The target is an acyl carrier protein from Streptomycetaceae.

Target sequence (residues named without a prefix): MSQQTDLQSASLQESAVLVEVRAQTAKELGIDLDGVADDSVFKQLPGADSVRLLRIVAQIERVYEVEFEDEDIFDIQTPRQLAGLVLAQAGAEG

Starting antibody Fv (H: for heavy, L: for light, each chain numbered sequentially): VH: QVQLQESGPGLVKPSETLSLTCAVSGYPINSRSIWGWIRQPPGKGLEWIGSILGSDNTFYNPSLKSRVTISVDTSKNQFSLKLSSVTAADTAVYYCAGGRIEEGEAPNWGQGTLVTVSS VL: QSVLTQPPSVSAAPGQKVTISCSGSSSILGKYSVSWYQQLPGTAPKKLIYDNNERPSGIPDRFSGSKSGTSATLGITGLQTGDEADYYCGTTDINSHLVFGGGTKLEIK

All structures and binding outcomes here are computer predictions, and none has been measured.

What happens when H:F59Y in CDR-H2 is combined with H:E102K in CDR-H3?

Result: The pair gives a predicted gain in affinity. H:E102 only grazes target A58, whereas the lysine forms a salt bridge with target E67. H:Y59 keeps the phenylalanine's contact with target V51 and also rests against D49. Elsewhere, H:E103 comes against target R62, and H:S31 loses its hydrogen bond to target D70. The new charge pair is a plausible cause, though this variant cannot separate the mutations. Both enter the parent sequence, the best design so far, on which each variant is built.

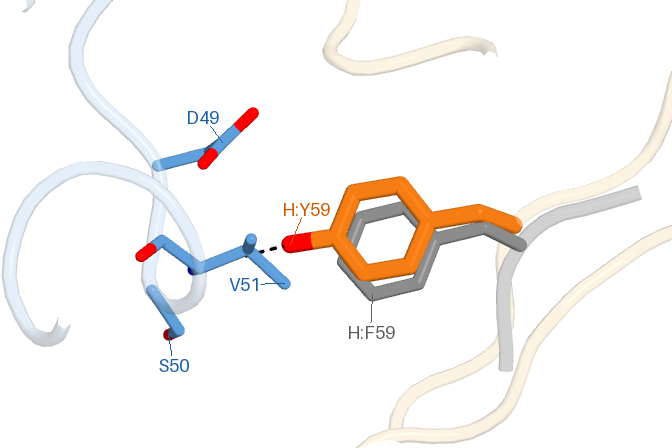
H:F59Y beside target D49, S50 and V51, with the old side chain gray, the new one orange and target residues blue. The close-ups each come from a single predicted structure, whose polar contacts are dashed; the discussion ignores those that don't recur across predictions.

How does L:E54K, a charge reversal in CDR-L2, affect the design?

Result: Predicted affinity is higher. The glutamate makes marginal contact with target R62, while the lysine sits near target K27. Neighboring positive charges would normally repel, so these contacts do not explain the improvement. L:E54K joins the parent sequence.

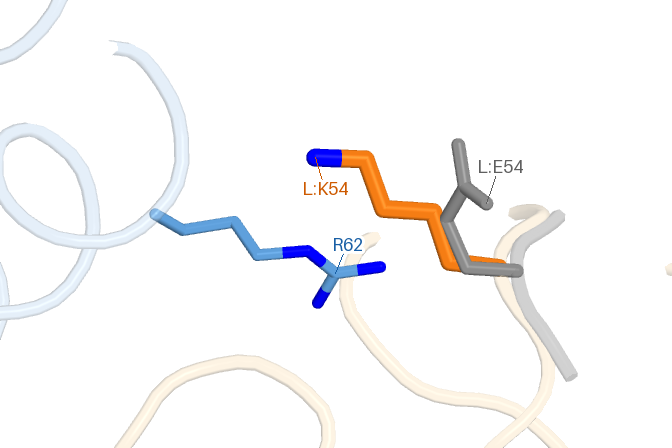
L:E54K shown with target R62.

What comes of pairing H:I34L in CDR-H1 with H:Y59F in CDR-H2?

Result: Predicted affinity is about the same, and the parent sequence stays as it is. Leucine lies against target V51 just as isoleucine does, and H:F59 meets both target D49 and V51 without the tyrosine hydroxyl. This patch seems to tolerate conservative changes that preserve nonpolar bulk.

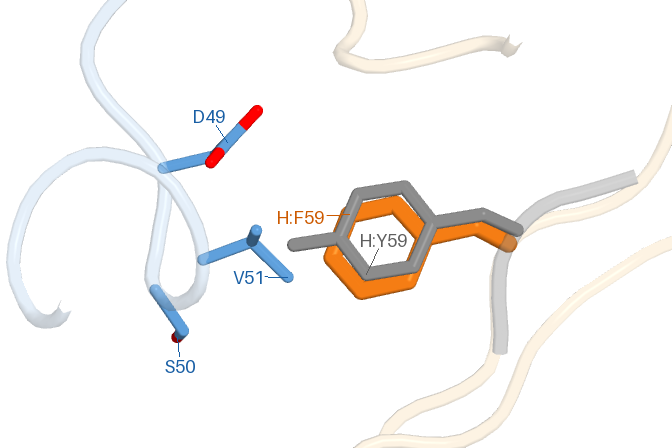
H:Y59F beside target D49, S50 and V51.

What does H:R32L do in CDR-H1?

Result: It causes a large predicted loss and is dropped. The arginine forms salt bridges with target E61 and D70, donates a hydrogen bond to the F68 backbone, and lies against D70 and I73. Leucine fits against target L54, D70, I73 and F74 but makes none of the polar bonds. Extra hydrophobic contact apparently cannot replace a positive charge between these acidic residues.

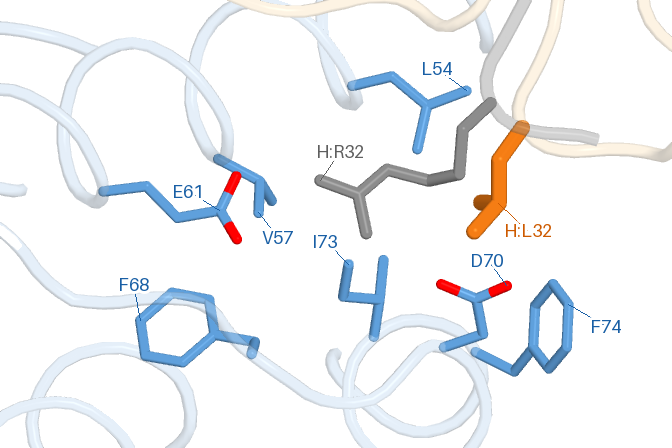
H:R32L among target L54, V57, E61, F68, D70, I73 and F74.

How does the design respond to H:K102A in CDR-H3?

Result: This variant is expected to be a weaker binder, so the lysine stays. Alanine gives up the salt bridge to target E67 and only brushes A58. H:R32 also loses its salt bridge to target D70 and its bond to the F68 backbone, although H:R100 gains a salt bridge with target E61. This single mutation supports a real contribution from the lysine, probably through its reach and charge.

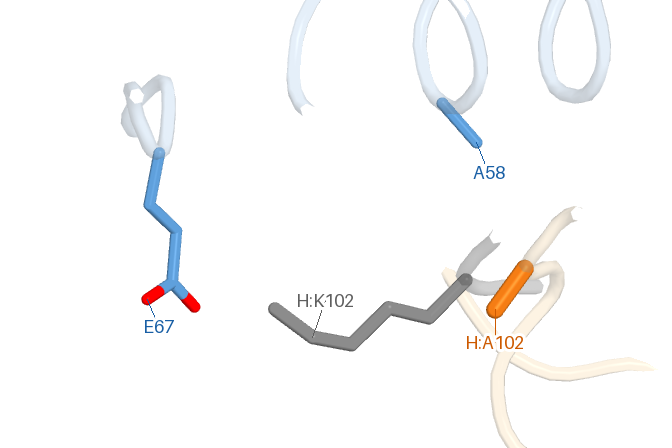
H:K102A with target A58 and E67.

What is the effect of L:I94Q in CDR-L3?

Result: Predicted binding is essentially unchanged, and the mutation is not adopted. Isoleucine skims target G47 and R52, and glutamine skims only G47. With so little contact, the choice between these nonpolar and polar side chains seems to matter little.

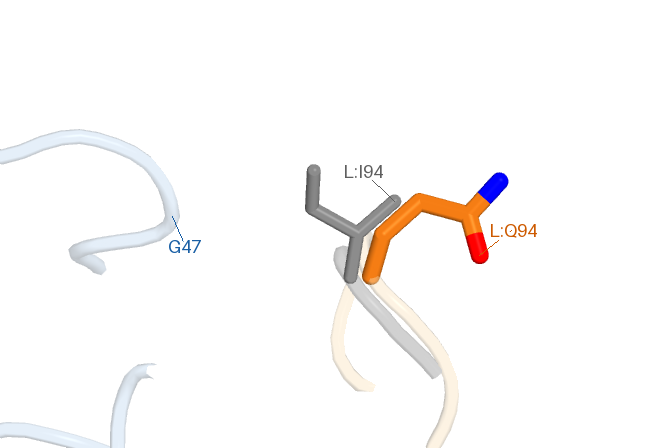
L:I94Q next to target G47.

How do H:L53Y in CDR-H2 and H:E103L in CDR-H3 fare together?

Result: Predicted affinity is much lower, and neither is kept. H:Y53 still covers target S50, V51 and L54, but nearby H:N57 loses its hydrogen bond to S50. H:L103 retains the contact with target Q59 and a backbone hydrogen bond to R62, yet no longer nestles against that arginine. The bulky ring may disturb CDR-H2, or removing an acid beside target R62 may be costly.

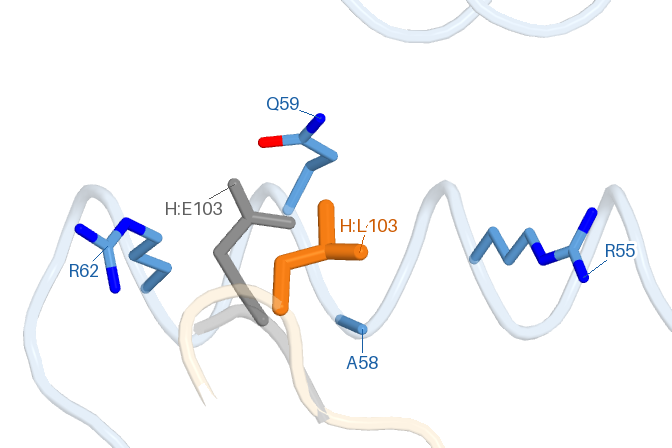
H:E103L with target R55, A58, Q59 and R62.

What follows from L:Y32R in CDR-L1?

Result: The variant is a far poorer predicted binder and is set aside. Tyrosine lies against target R52, and aromatic rings generally suit arginine's flat, charged group. The replacement bonds to the backbone of target L29 but puts a positive charge near R52, while L:T92 loses its hydrogen bond to target R55. Repulsion in place of ring packing is a likely cause.

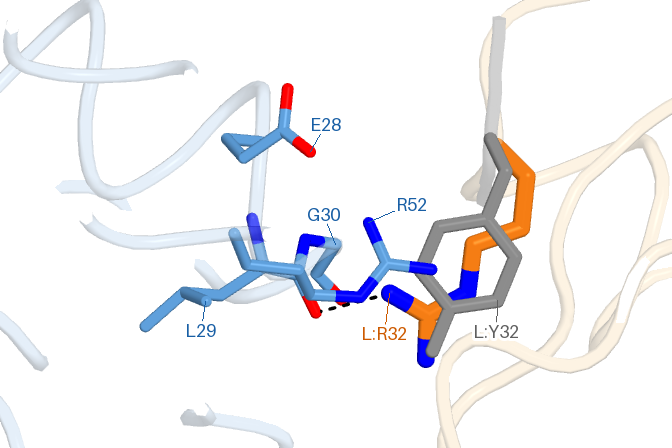
L:Y32R near target E28, L29, G30 and R52.

What happens with L:S33V in CDR-L1 plus L:D51K in CDR-L2?

Result: The pair is expected to reduce affinity sharply and is not retained. L:D51 forms a salt bridge with target K27, whereas lysine confronts it with a like charge. L:V33 loses the serine's faint contact with that same residue. Across the interface, H:L53, H:Y59 and H:K102 lose contacts with target V51, D49 and E67, respectively. The charge reversal is the more obvious suspect, but it is not tested alone.

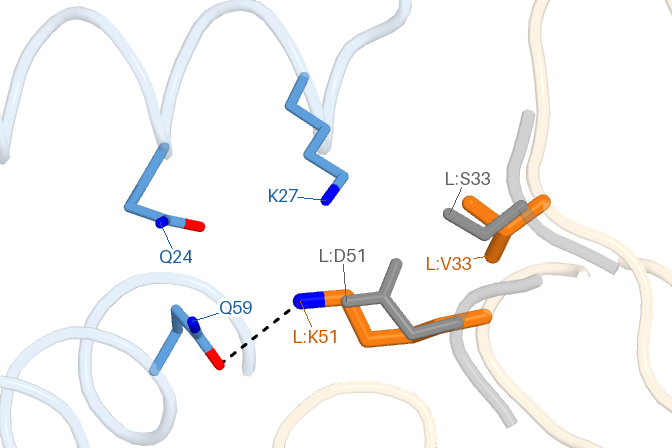
L:D51K and L:S33V with target Q24, K27 and Q59.

How do the neighboring CDR-L3 mutations L:D93N and L:I94V affect binding?

Result: They bring a predicted loss, leaving the parent sequence unchanged. L:N93 preserves the backbone hydrogen bond to target R52, and L:V94 remains at the fringe of G47 and R52. H:Y59 even gains a bond to the target V51 backbone. The contacts offer no clear explanation, though removing a negative charge near target R52 could matter.

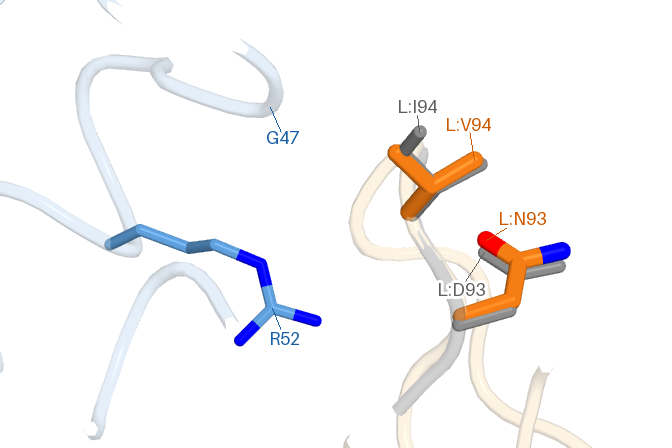
L:D93N and L:I94V beside target G47 and R52.

What does the larger side chain of L:T92W do in CDR-L3?

Result: Predicted affinity is lower, so threonine remains. The backbone hydrogen bond to target R52 survives, but the threonine's additional bonds to R52 and R55 disappear. H:K102 also loses its salt bridge with target E67, which H:R100 now contacts. A small hydroxyl group appears to suit the target's arginine pair better than a large ring.

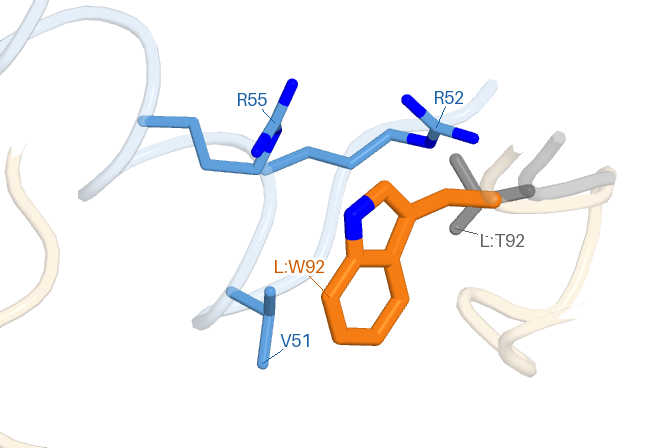
L:T92W with target V51, R52 and R55.

What is the effect of the framework mutation L:Y50K?

Result: It makes a poorer predicted binder and is discarded. Tyrosine hydrogen-bonds to target R62, whereas lysine finds no lasting partner, perhaps because it shares that arginine's charge. A new hydrogen bond between H:E103 and target Q59 evidently does not compensate. Framework residues can be part of the binding surface too.

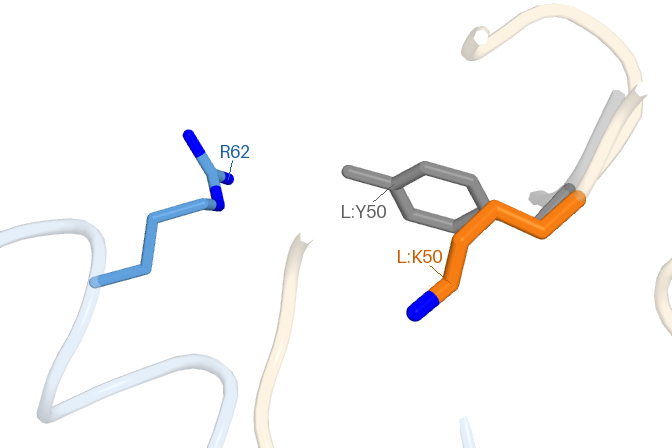
L:Y50K shown with target R62.

What comes of combining H:R32I in CDR-H1 with H:L53S in CDR-H2?

Result: The predicted loss is large, and both mutations are dropped. The variant cannot be placed reliably on the target, so its contacts are unknown. It lacks both the arginine that pairs with target E61 and D70 and the leucine that covers S50, V51 and L54, and either absence could contribute.

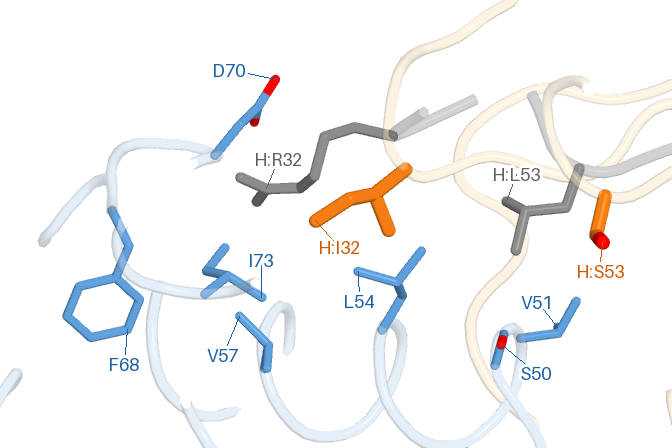
H:R32I and H:L53S overlaid on the parent's pose, with target S50, V51, L54, V57, F68, D70 and I73.

How does H:L53V in CDR-H2 fare on its own?

Result: This mutation is expected to reduce affinity and is not kept. Leucine sits snugly against target S50, V51 and L54, while the shorter valine scarcely reaches V51 and L54. Both are hydrophobic, so the difference probably lies in length and shape.

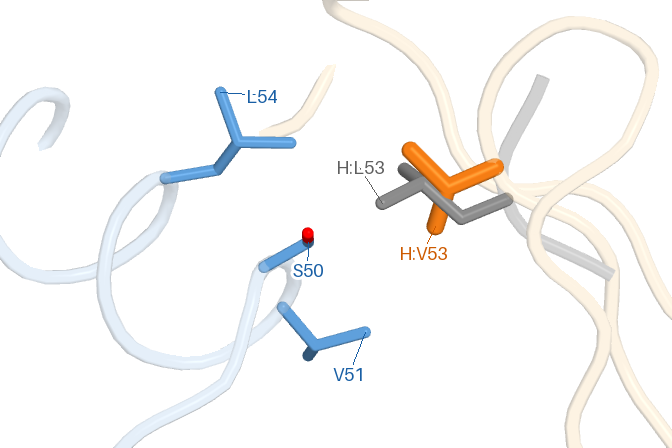
H:L53V beside target S50, V51 and L54.

What happens when CDR-L3 carries L:N95A?

Result: The variant is expected to be a much weaker binder, and asparagine is retained. L:N95 makes only glancing contact with target D49, and no dependable bound arrangement emerges for the alanine variant. So slight a contact does not explain the size of the effect. The asparagine might help hold the loop in shape.

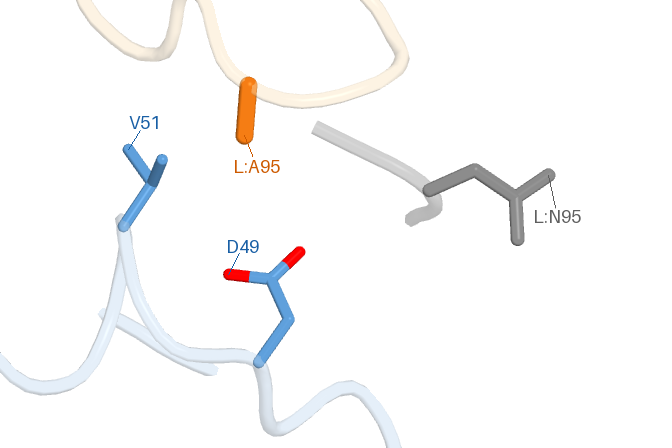
L:N95A overlaid on the parent's pose, with target D49 and V51.

How does the design respond to H:R32L in CDR-H1 together with H:I101S in CDR-H3?

Result: Predicted affinity is far lower, and the parent sequence stands. H:L32 touches target D70 and I73 without the arginine's polar bonds, and H:S101 loses the isoleucine's packing against target L54 and R55. Contacts from H:N57, H:Y59 and H:E103 also thin out. H:R100 takes over the salt bridges to target E61 and D70, which suggests that supplying them from another position is not enough here. Since H:R32L is very costly alone, the serine's share is unclear.

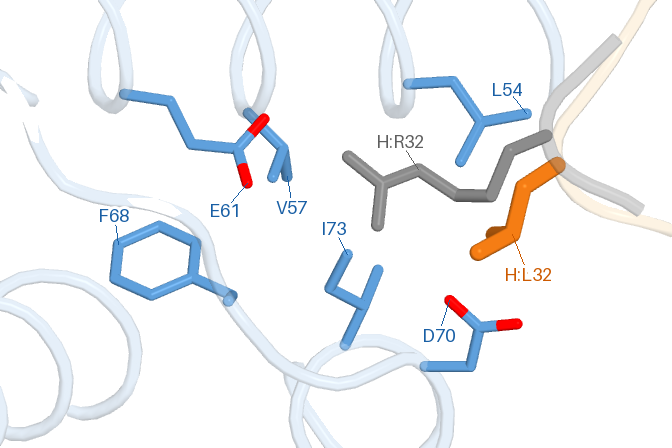
H:R32L among target L54, V57, E61, F68, D70 and I73.

What follows from H:Y59F and H:K102E, which restore the starting heavy chain?

Result: A large predicted loss follows, so the reversal is not adopted. H:E102 pairs with target R62 in place of the lysine's bridge to E67, and H:F59 keeps target V51 but loses D49. H:S31 and H:I101 gain contacts, while H:R32, H:E103 and L:T92 lose some. Because H:Y59F is tolerated alongside H:I34L and H:K102A is unfavorable alone, losing the lysine is the likelier cause.

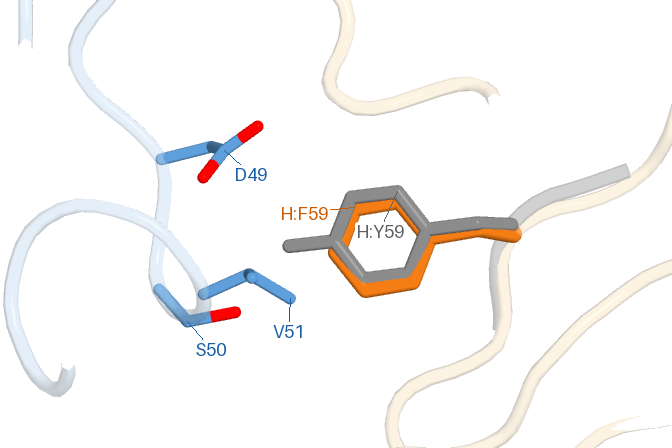
H:Y59F with target D49, S50 and V51.

What do H:R100L in CDR-H3 and L:I94H in CDR-L3 do together?

Result: They yield a much poorer predicted binder, and neither is carried forward. H:R100 only brushes target E67, leucine makes no stable contact there, and L:H94 remains peripheral to target G47. However, the salt bridge from H:K102 to target E67 disappears, as do the contacts of H:Y59 with D49 and H:E103 with Q59. The arginine may help position CDR-H3, though an effect of the histidine cannot be excluded.

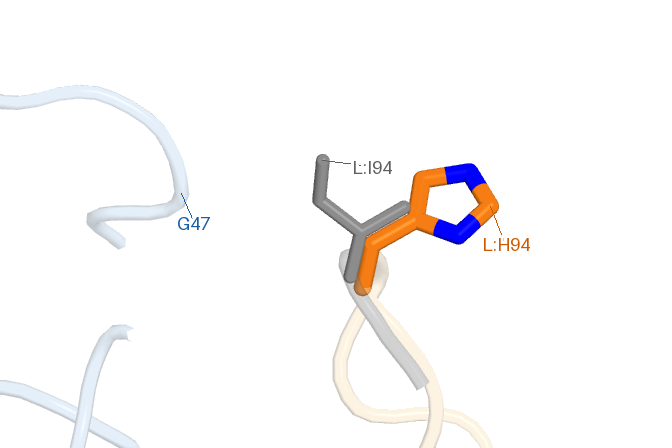
L:I94H next to target G47.

The best design overall carries H:F59Y, H:E102K and L:E54K. It is a far better predicted binder than the starting antibody, and its interface is modelled with confidence.

Final sequence: VH: QVQLQESGPGLVKPSETLSLTCAVSGYPINSRSIWGWIRQPPGKGLEWIGSILGSDNTYYNPSLKSRVTISVDTSKNQFSLKLSSVTAADTAVYYCAGGRIKEGEAPNWGQGTLVTVSS VL: QSVLTQPPSVSAAPGQKVTISCSGSSSILGKYSVSWYQQLPGTAPKKLIYDNNKRPSGIPDRFSGSKSGTSATLGITGLQTGDEADYYCGTTDINSHLVFGGGTKLEIK

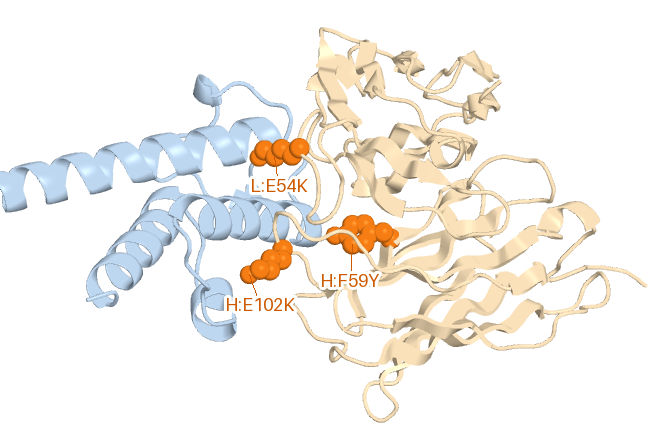
The whole final complex, with the target pale blue, the binder pale orange and side chains that differ from the start as orange spheres.

Against this target, the predictions favor long, positive side chains facing the acidic patch: H:R32 at target E61 and D70, and H:K102 at E67. Around target V51 and L54 they favor nonpolar packing, with leucine's reach at H:L53, supported by H:I34, H:I101 and an aromatic ring at H:Y59.

The target's basic residues are best met by aromatic, hydroxyl or acidic groups: L:Y32 at R52, the small L:T92 at R52 and R55, L:Y50 at R62, and probably H:E103 at R62 and L:D51 at K27. L:K54 is a favored exception that its contacts do not explain.

The predictions argue against trading H:R32 for a hydrophobic residue, shortening H:L53, putting a bulky ring at L:T92, or placing positive charges at L:Y32, L:Y50 and probably L:D51. They also favor preserving L:N95, and perhaps H:R100 and L:D93, even though these side chains make little direct contact with the target.